Engineer: The target is an addiction module antidote protein from Methylobacteriaceae. Its site sets acidic side chains beside hydrophobic patches, histidines and exposed loop backbone, so a binder has to satisfy charge, shape and hydrogen bonding together.

Target sequence: MALETQPYDSAEHLKTPEHIAAYLDAVLEDNDPALLAHALGVIARARGMTQIAQDVGRSREQLYRTLSDKGNPQLDTLMGVLKSLGLRLSVHPVDVERSA

Starting minibinder: MSIEERLYKRSLKAIKRSDDLDVILSLAVIAAQMAGGNKEALEEVLKIVEKTTGLSIKEIKEKMKEVLKEEENPPEWLLKELNKN

This is the structural model for those sequences.
Amino acid sequence: MALETQPYDSAEHLKTPEHIAAYLDAVLEDNDPALLAHALGVIARARGMTQIAQDVGRSREQLYRTLSDKGNPQLDTLMGVLKSLGLRLSVHPVDVERSA
Amino acid sequence: MSIEERLYKRSLKAIKRSDDLDVILSLAVIAAQMAGGNKEALEEVLKIVEKTTGLSIKEIKEKMKEVLKEEENPPEWLLKELNKN
């Protein structure tokens, strides 16, 4: 019997900034802006794209495109999206492996 | 490698690094969703959570279903897989 399959890209269960941060930290290890933009899009759709778009001063359509693997969000958009999710940027030294 | 596959692999890595059960279960649900109905990929998620937490597969499935209750419209394919023994 074939499994019923349906694309599912919602992250509604990621309700706390701590859960969102853990996910994004793992994504950031790829150091790939497209992967980060896509991951933020998944979270934003689950948390409310309309509200986040209002928070960052963009239309929903603009935010959908920007938070995709084809997008390259401007810095203020990135920081605004993170702030709307209860997060802030921080920086860490680059490391080849995490077992230092 | 597709975006979904990359996100799946990163979610698995995050599970292995966490010692917070609520975070682990949330990440497991994310990884399972990225598996997109691929049974082998879902089984790998369950094995990694089992190794990381020490919980049985049955208990992990029950806890993942509890996380999915917070979703307004949880994926039917995943609920069906988590209800299997």

Analyst: Every structure and binding change here is a model's prediction, not an observation. The binder's first helix faces the target's Glu29, Asp30, Asp32 and Leu35. Its second meets the target's His13, His19 and Tyr23.

Engineer: Label the mutant with V67Y and E81D as a gain, a loss or neutral.

Analyst: Neutral, as predicted, so the start remains the working design. In the binder's fourth helix, Val67 rests against the target's His13, which the larger tyrosine only grazes. Neither acid at position 81 holds a target contact.

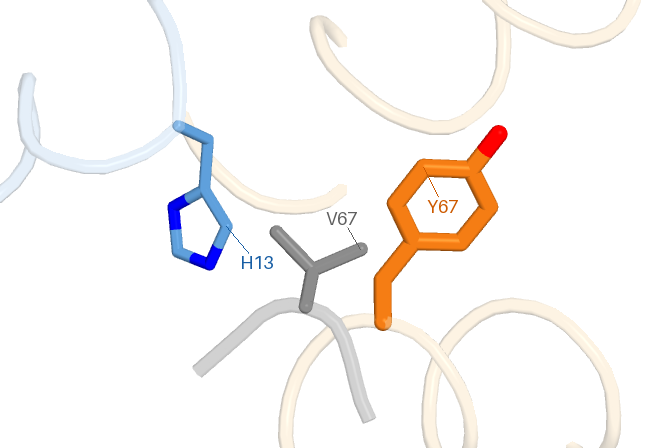
V67Y beside the target's His13, with the old side chain gray, the new one orange and target residues blue. Here and below, any dashes link polar atoms that lie close in one sampled model; only those that persist from model to model count as bonds in the text.

Engineer: True or false: R10K with I30N weakens binding.

Analyst: False. Predicted binding is far stronger, and this becomes the working design. In the first helix, Lys10 gives up arginine's salt bridge to the target's Glu29, keeps the one to Asp30, and hydrogen-bonds to the target's Ala26 backbone. In the second, Asn30 trades some of isoleucine's packing for a hydrogen bond to the target's Ala11 backbone. Satisfying backbone groups may explain the gain, but neither change is isolated.

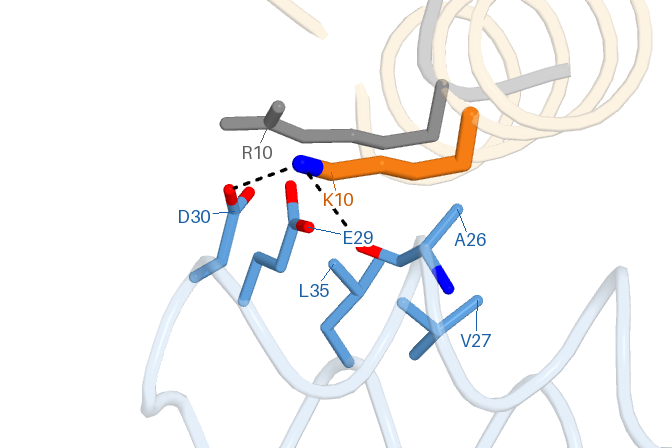
R10K near the target's Ala26, Val27, Glu29 and Asp30.

Engineer: What would you expect from S26T with L68V?

Analyst: Probably weaker binding, so neither is kept. The binder's Ser26, in the second helix, hydrogen-bonds to the target's His19 and His13 backbone. Threonine adds packing but loses the backbone bond, perhaps because its methyl crowds the spot. Val68 also loses leucine's faint touch on the target's His13.

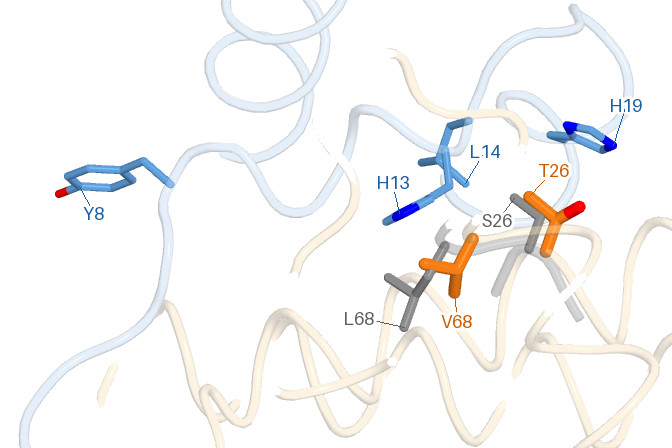
S26T and L68V with the target's His13, Leu14 and His19.

Engineer: Is M34T a gain, a loss or neutral?

Analyst: A predicted gain, and it joins the working design. Methionine in the second helix lies against the target's Tyr23, whereas threonine just brushes the target's Ser10. These contacts don't explain the improvement.

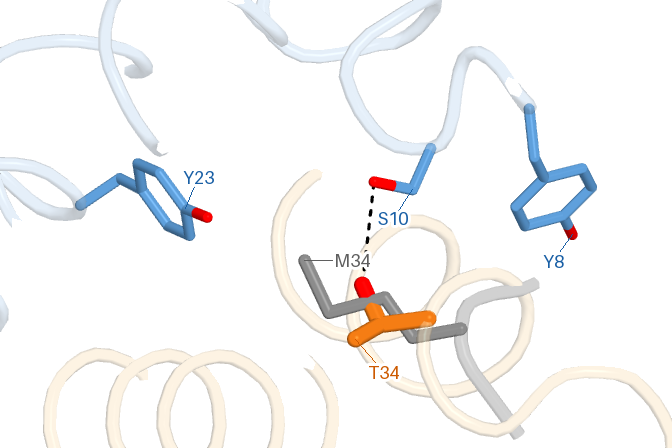
M34T near the target's Tyr8, Ser10 and Tyr23.

Engineer: True or false: R6N with S26K makes a weaker binder.

Analyst: True, far weaker in the model, and both are dropped. Asn6 still meets the target's Leu35 but lacks arginine's salt bridges to the target's Asp30 and Asp32. Lys26 loses both of serine's hydrogen bonds. Either change could be responsible.

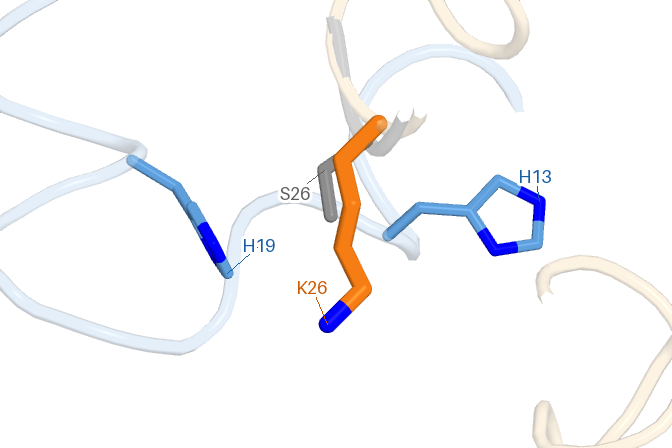
S26K beside the target's His13 and His19.

Engineer: What should K9F do, if anything?

Analyst: Probably nothing to binding, and it isn't kept. Although position 9 is in the first helix, neither lysine nor phenylalanine engages the target steadily.

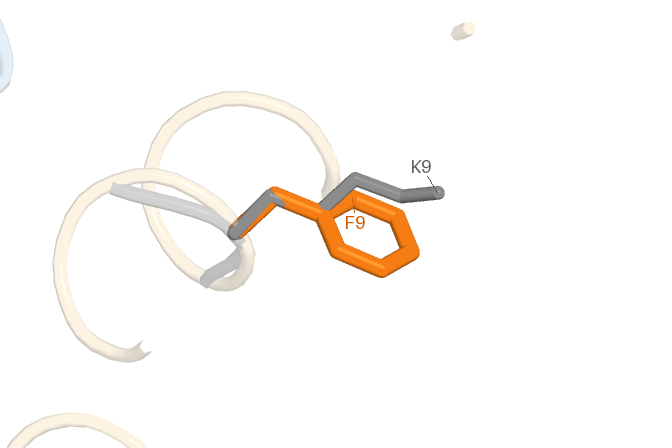
K9F, with no target residue close enough to be drawn.

Engineer: How would you label S26A with E71D?

Analyst: A computed gain, and both are carried forward. Ala26 gives up serine's hydrogen bonds yet stays against the target's His19. In the loop after the fourth helix, the shorter Asp71 keeps a hydrogen bond to the target's His13, adds one to Tyr8, and no longer sits close to the target's Glu12. Reduced repulsion may help, though the credit can't be divided.

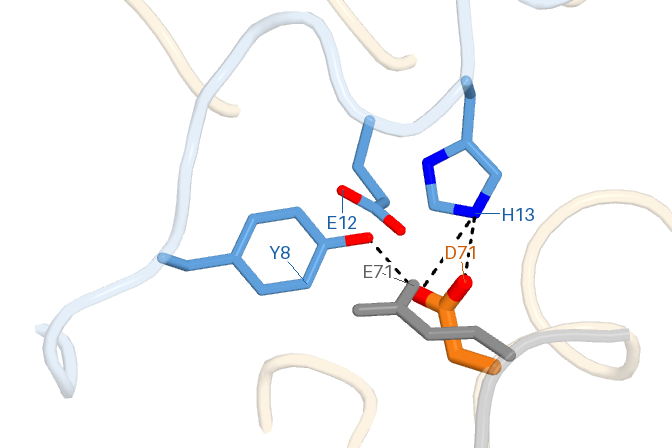
E71D among the target's Tyr8, Glu12 and His13.

Engineer: True or false: Q33T with V67I weakens binding.

Analyst: False; predicted binding barely shifts, and the working design stands. In the second helix, Thr33 retains glutamine's packing on the target's Tyr8 and Ser10, adding a hydrogen bond to the Ser10 backbone. Ile67 meets the target's His13 as valine does.

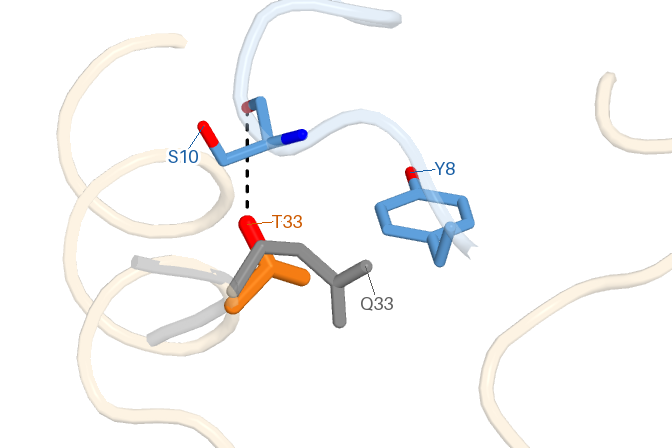
Q33T beside the target's Tyr8 and Ser10.

Engineer: What do you expect of L27P with V29I?

Analyst: Much weaker binding is expected, so both are set aside. The binder's Leu27 lies on the target's Tyr23, while proline meets Leu14 and His19 instead. Ile29 keeps valine's contact with the target's His13. Proline lacks a backbone NH and may distort the second helix, which would fit the hydrogen bonds lost at binder positions 22 and 30.

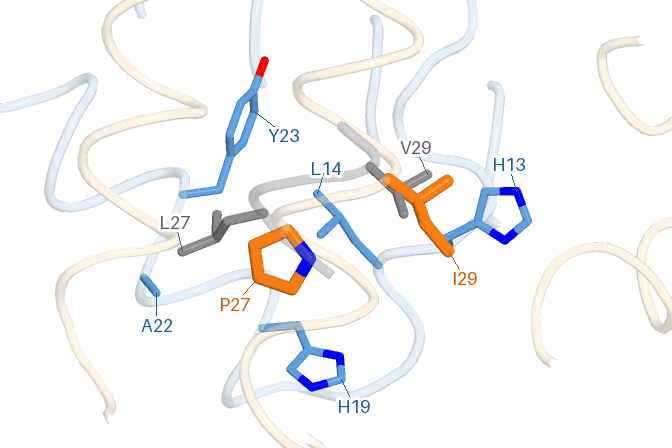
L27P and V29I with the target's His13, Leu14, His19 and Tyr23.

Engineer: And V67I alone: gain, loss or neutral?

Analyst: Neutral in the model, so valine stays. Both branched side chains rest on the target's His13, and the extra carbon brings no evident benefit.

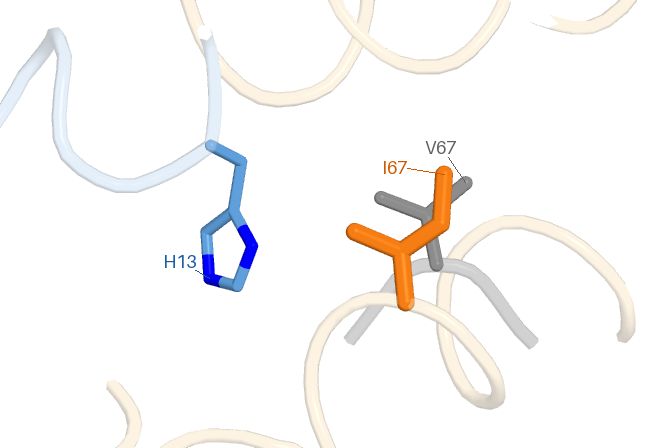
V67I against the target's His13.

Engineer: True or false: K10R with V23K weakens binding.

Analyst: True, and the predicted loss is large; neither is kept. Arg10 regains the salt bridge to the target's Glu29 but loses the backbone hydrogen bond. In the second helix, Val23 touches the target's Glu18, whereas lysine shifts to His19 and Ala22. The result fits a preference for lysine at position 10, but V23K could account for it.

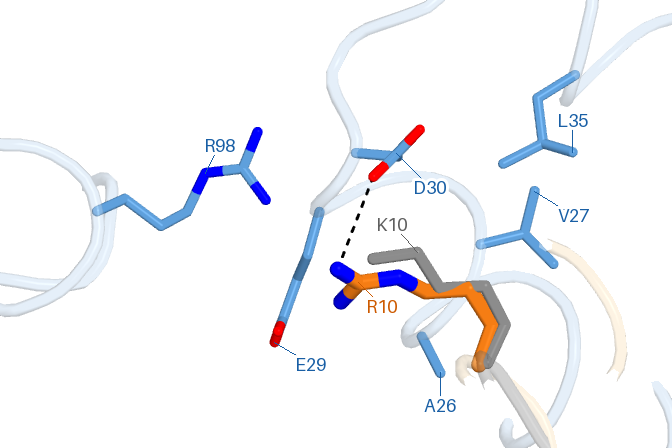
K10R near the target's Ala26, Val27, Glu29 and Asp30.

Engineer: What would A26Q with E70A do?

Analyst: Probably weaken binding greatly, so the working design is unchanged. Ala70 removes the fourth helix's salt bridge to the target's Lys15. Gln26 reaches the target's His13 as well as His19, but binder residues 23, 30 and 33 each lose a contact, possibly because its bulk holds the helix away.

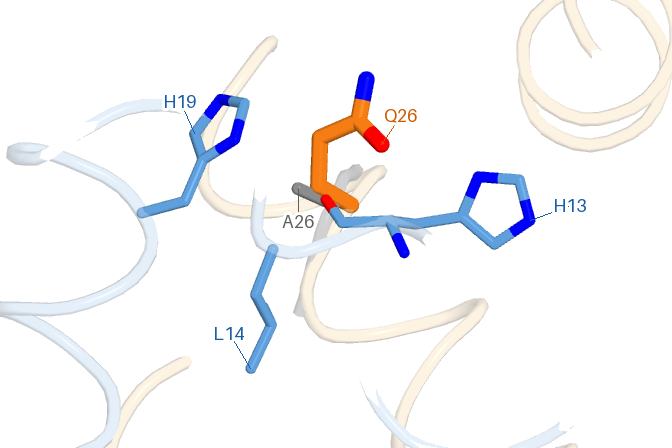
A26Q beside the target's His13, Leu14 and His19.

Engineer: Which label does K10L get?

Analyst: A predicted loss, and lysine stays. Leucine preserves the packing on the target's Ala26, Val27 and Asp30 but can form neither the salt bridge nor the backbone hydrogen bond. As a lone change, it suggests that lysine's charged tip matters.

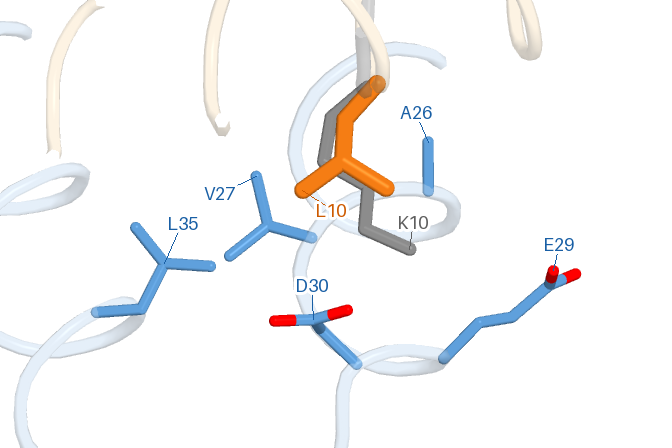
K10L near the target's Ala26, Val27 and Asp30.

Engineer: True or false: G36H with D71T weakens binding.

Analyst: False; computed binding is about level, and neither is adopted. In a binder loop, His36 reaches the target's Gln6, where glycine has no steady contact. Thr71 loses the hydrogen bond to the target's Tyr8 but keeps the one to His13, so a charge may be unnecessary there.

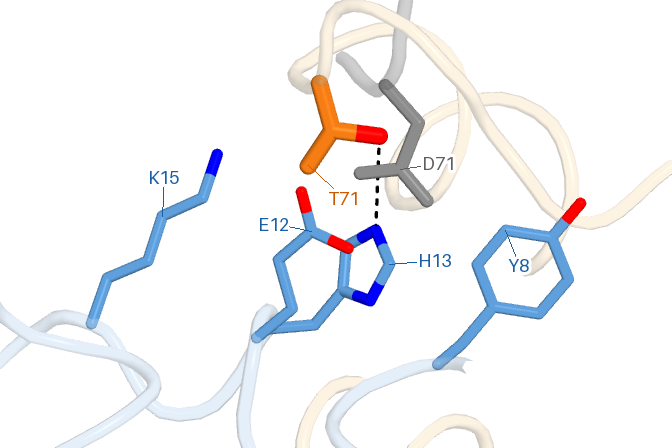
D71T among the target's Tyr8, Glu12 and His13.

Engineer: What do you anticipate for A26D with Q33R?

Analyst: Far weaker predicted binding, and both are dropped. Arg33 leaves the target's Tyr8 and forms salt bridges with its Asp9 and Glu12. Asp26 meets the target's His19 as alanine does, but the binder's Asp22 loses its hydrogen bond to that histidine. A carboxylate at a close-packed position may cost more than the new bridges return.

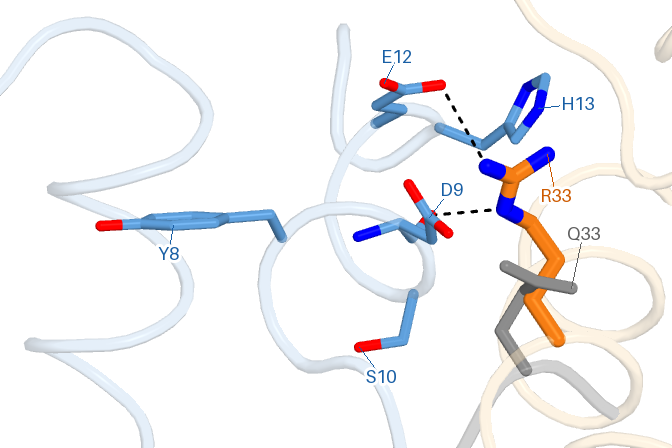
Q33R near the target's Tyr8, Asp9, Ser10 and Glu12.

Engineer: Is D22N with L68I a gain, a loss or neutral?

Analyst: Neutral by prediction, so neither is kept. In the second helix, Asn22 preserves aspartate's hydrogen bond to the target's His19 without the charge. Ile68 meets the target's His13 more fully than leucine, to no clear advantage.

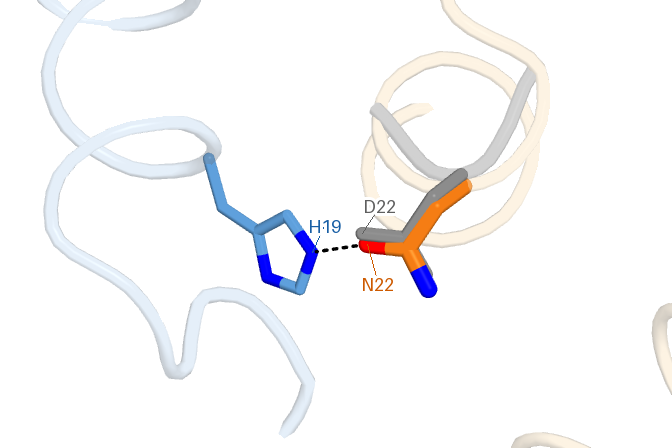
D22N beside the target's His19.

Engineer: Which design comes out best?

Analyst: The one carrying R10K, S26A, I30N, M34T and E71D. It is predicted to bind far better than the start, with a confidently modelled interface.

Its sequence: MSIEERLYKKSLKAIKRSDDLDVILALAVNAAQTAGGNKEALEEVLKIVEKTTGLSIKEIKEKMKEVLKEDENPPEWLLKELNKN

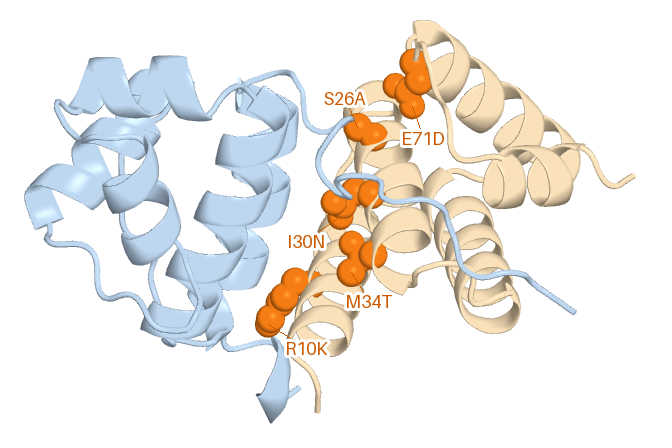
The final complex, with the target pale blue, the binder pale orange and side chains that differ from the start as orange spheres.

Engineer: So what does this target want from a binder?

Analyst: The predictions favor a basic first helix, with Arg6, Lys10, Lys13 and Arg17 facing the target's Glu29, Asp30 and Asp32, and hydrophobic Ile3 and Leu7 covering the target's Leu35. Position 10 seems best served by lysine, which supplies packing, charge and a backbone hydrogen bond.

In the second helix they favor a small residue at 26, leucine at 27 against the target's Tyr23, asparagine at 30 to bond with loop backbone, and threonine over methionine at 34. Binder positions 22 and 71 suit short hydrogen-bonding side chains for the target's histidines, while Glu70 pairs with the target's Lys15. Binder positions 9 and 67 look tolerant.

Avoid leucine at 10 and, with less certainty because those changes come in pairs, anything larger than serine at 26, proline at 27, lysine at 23, or losing the salt bridges from 6 and 70.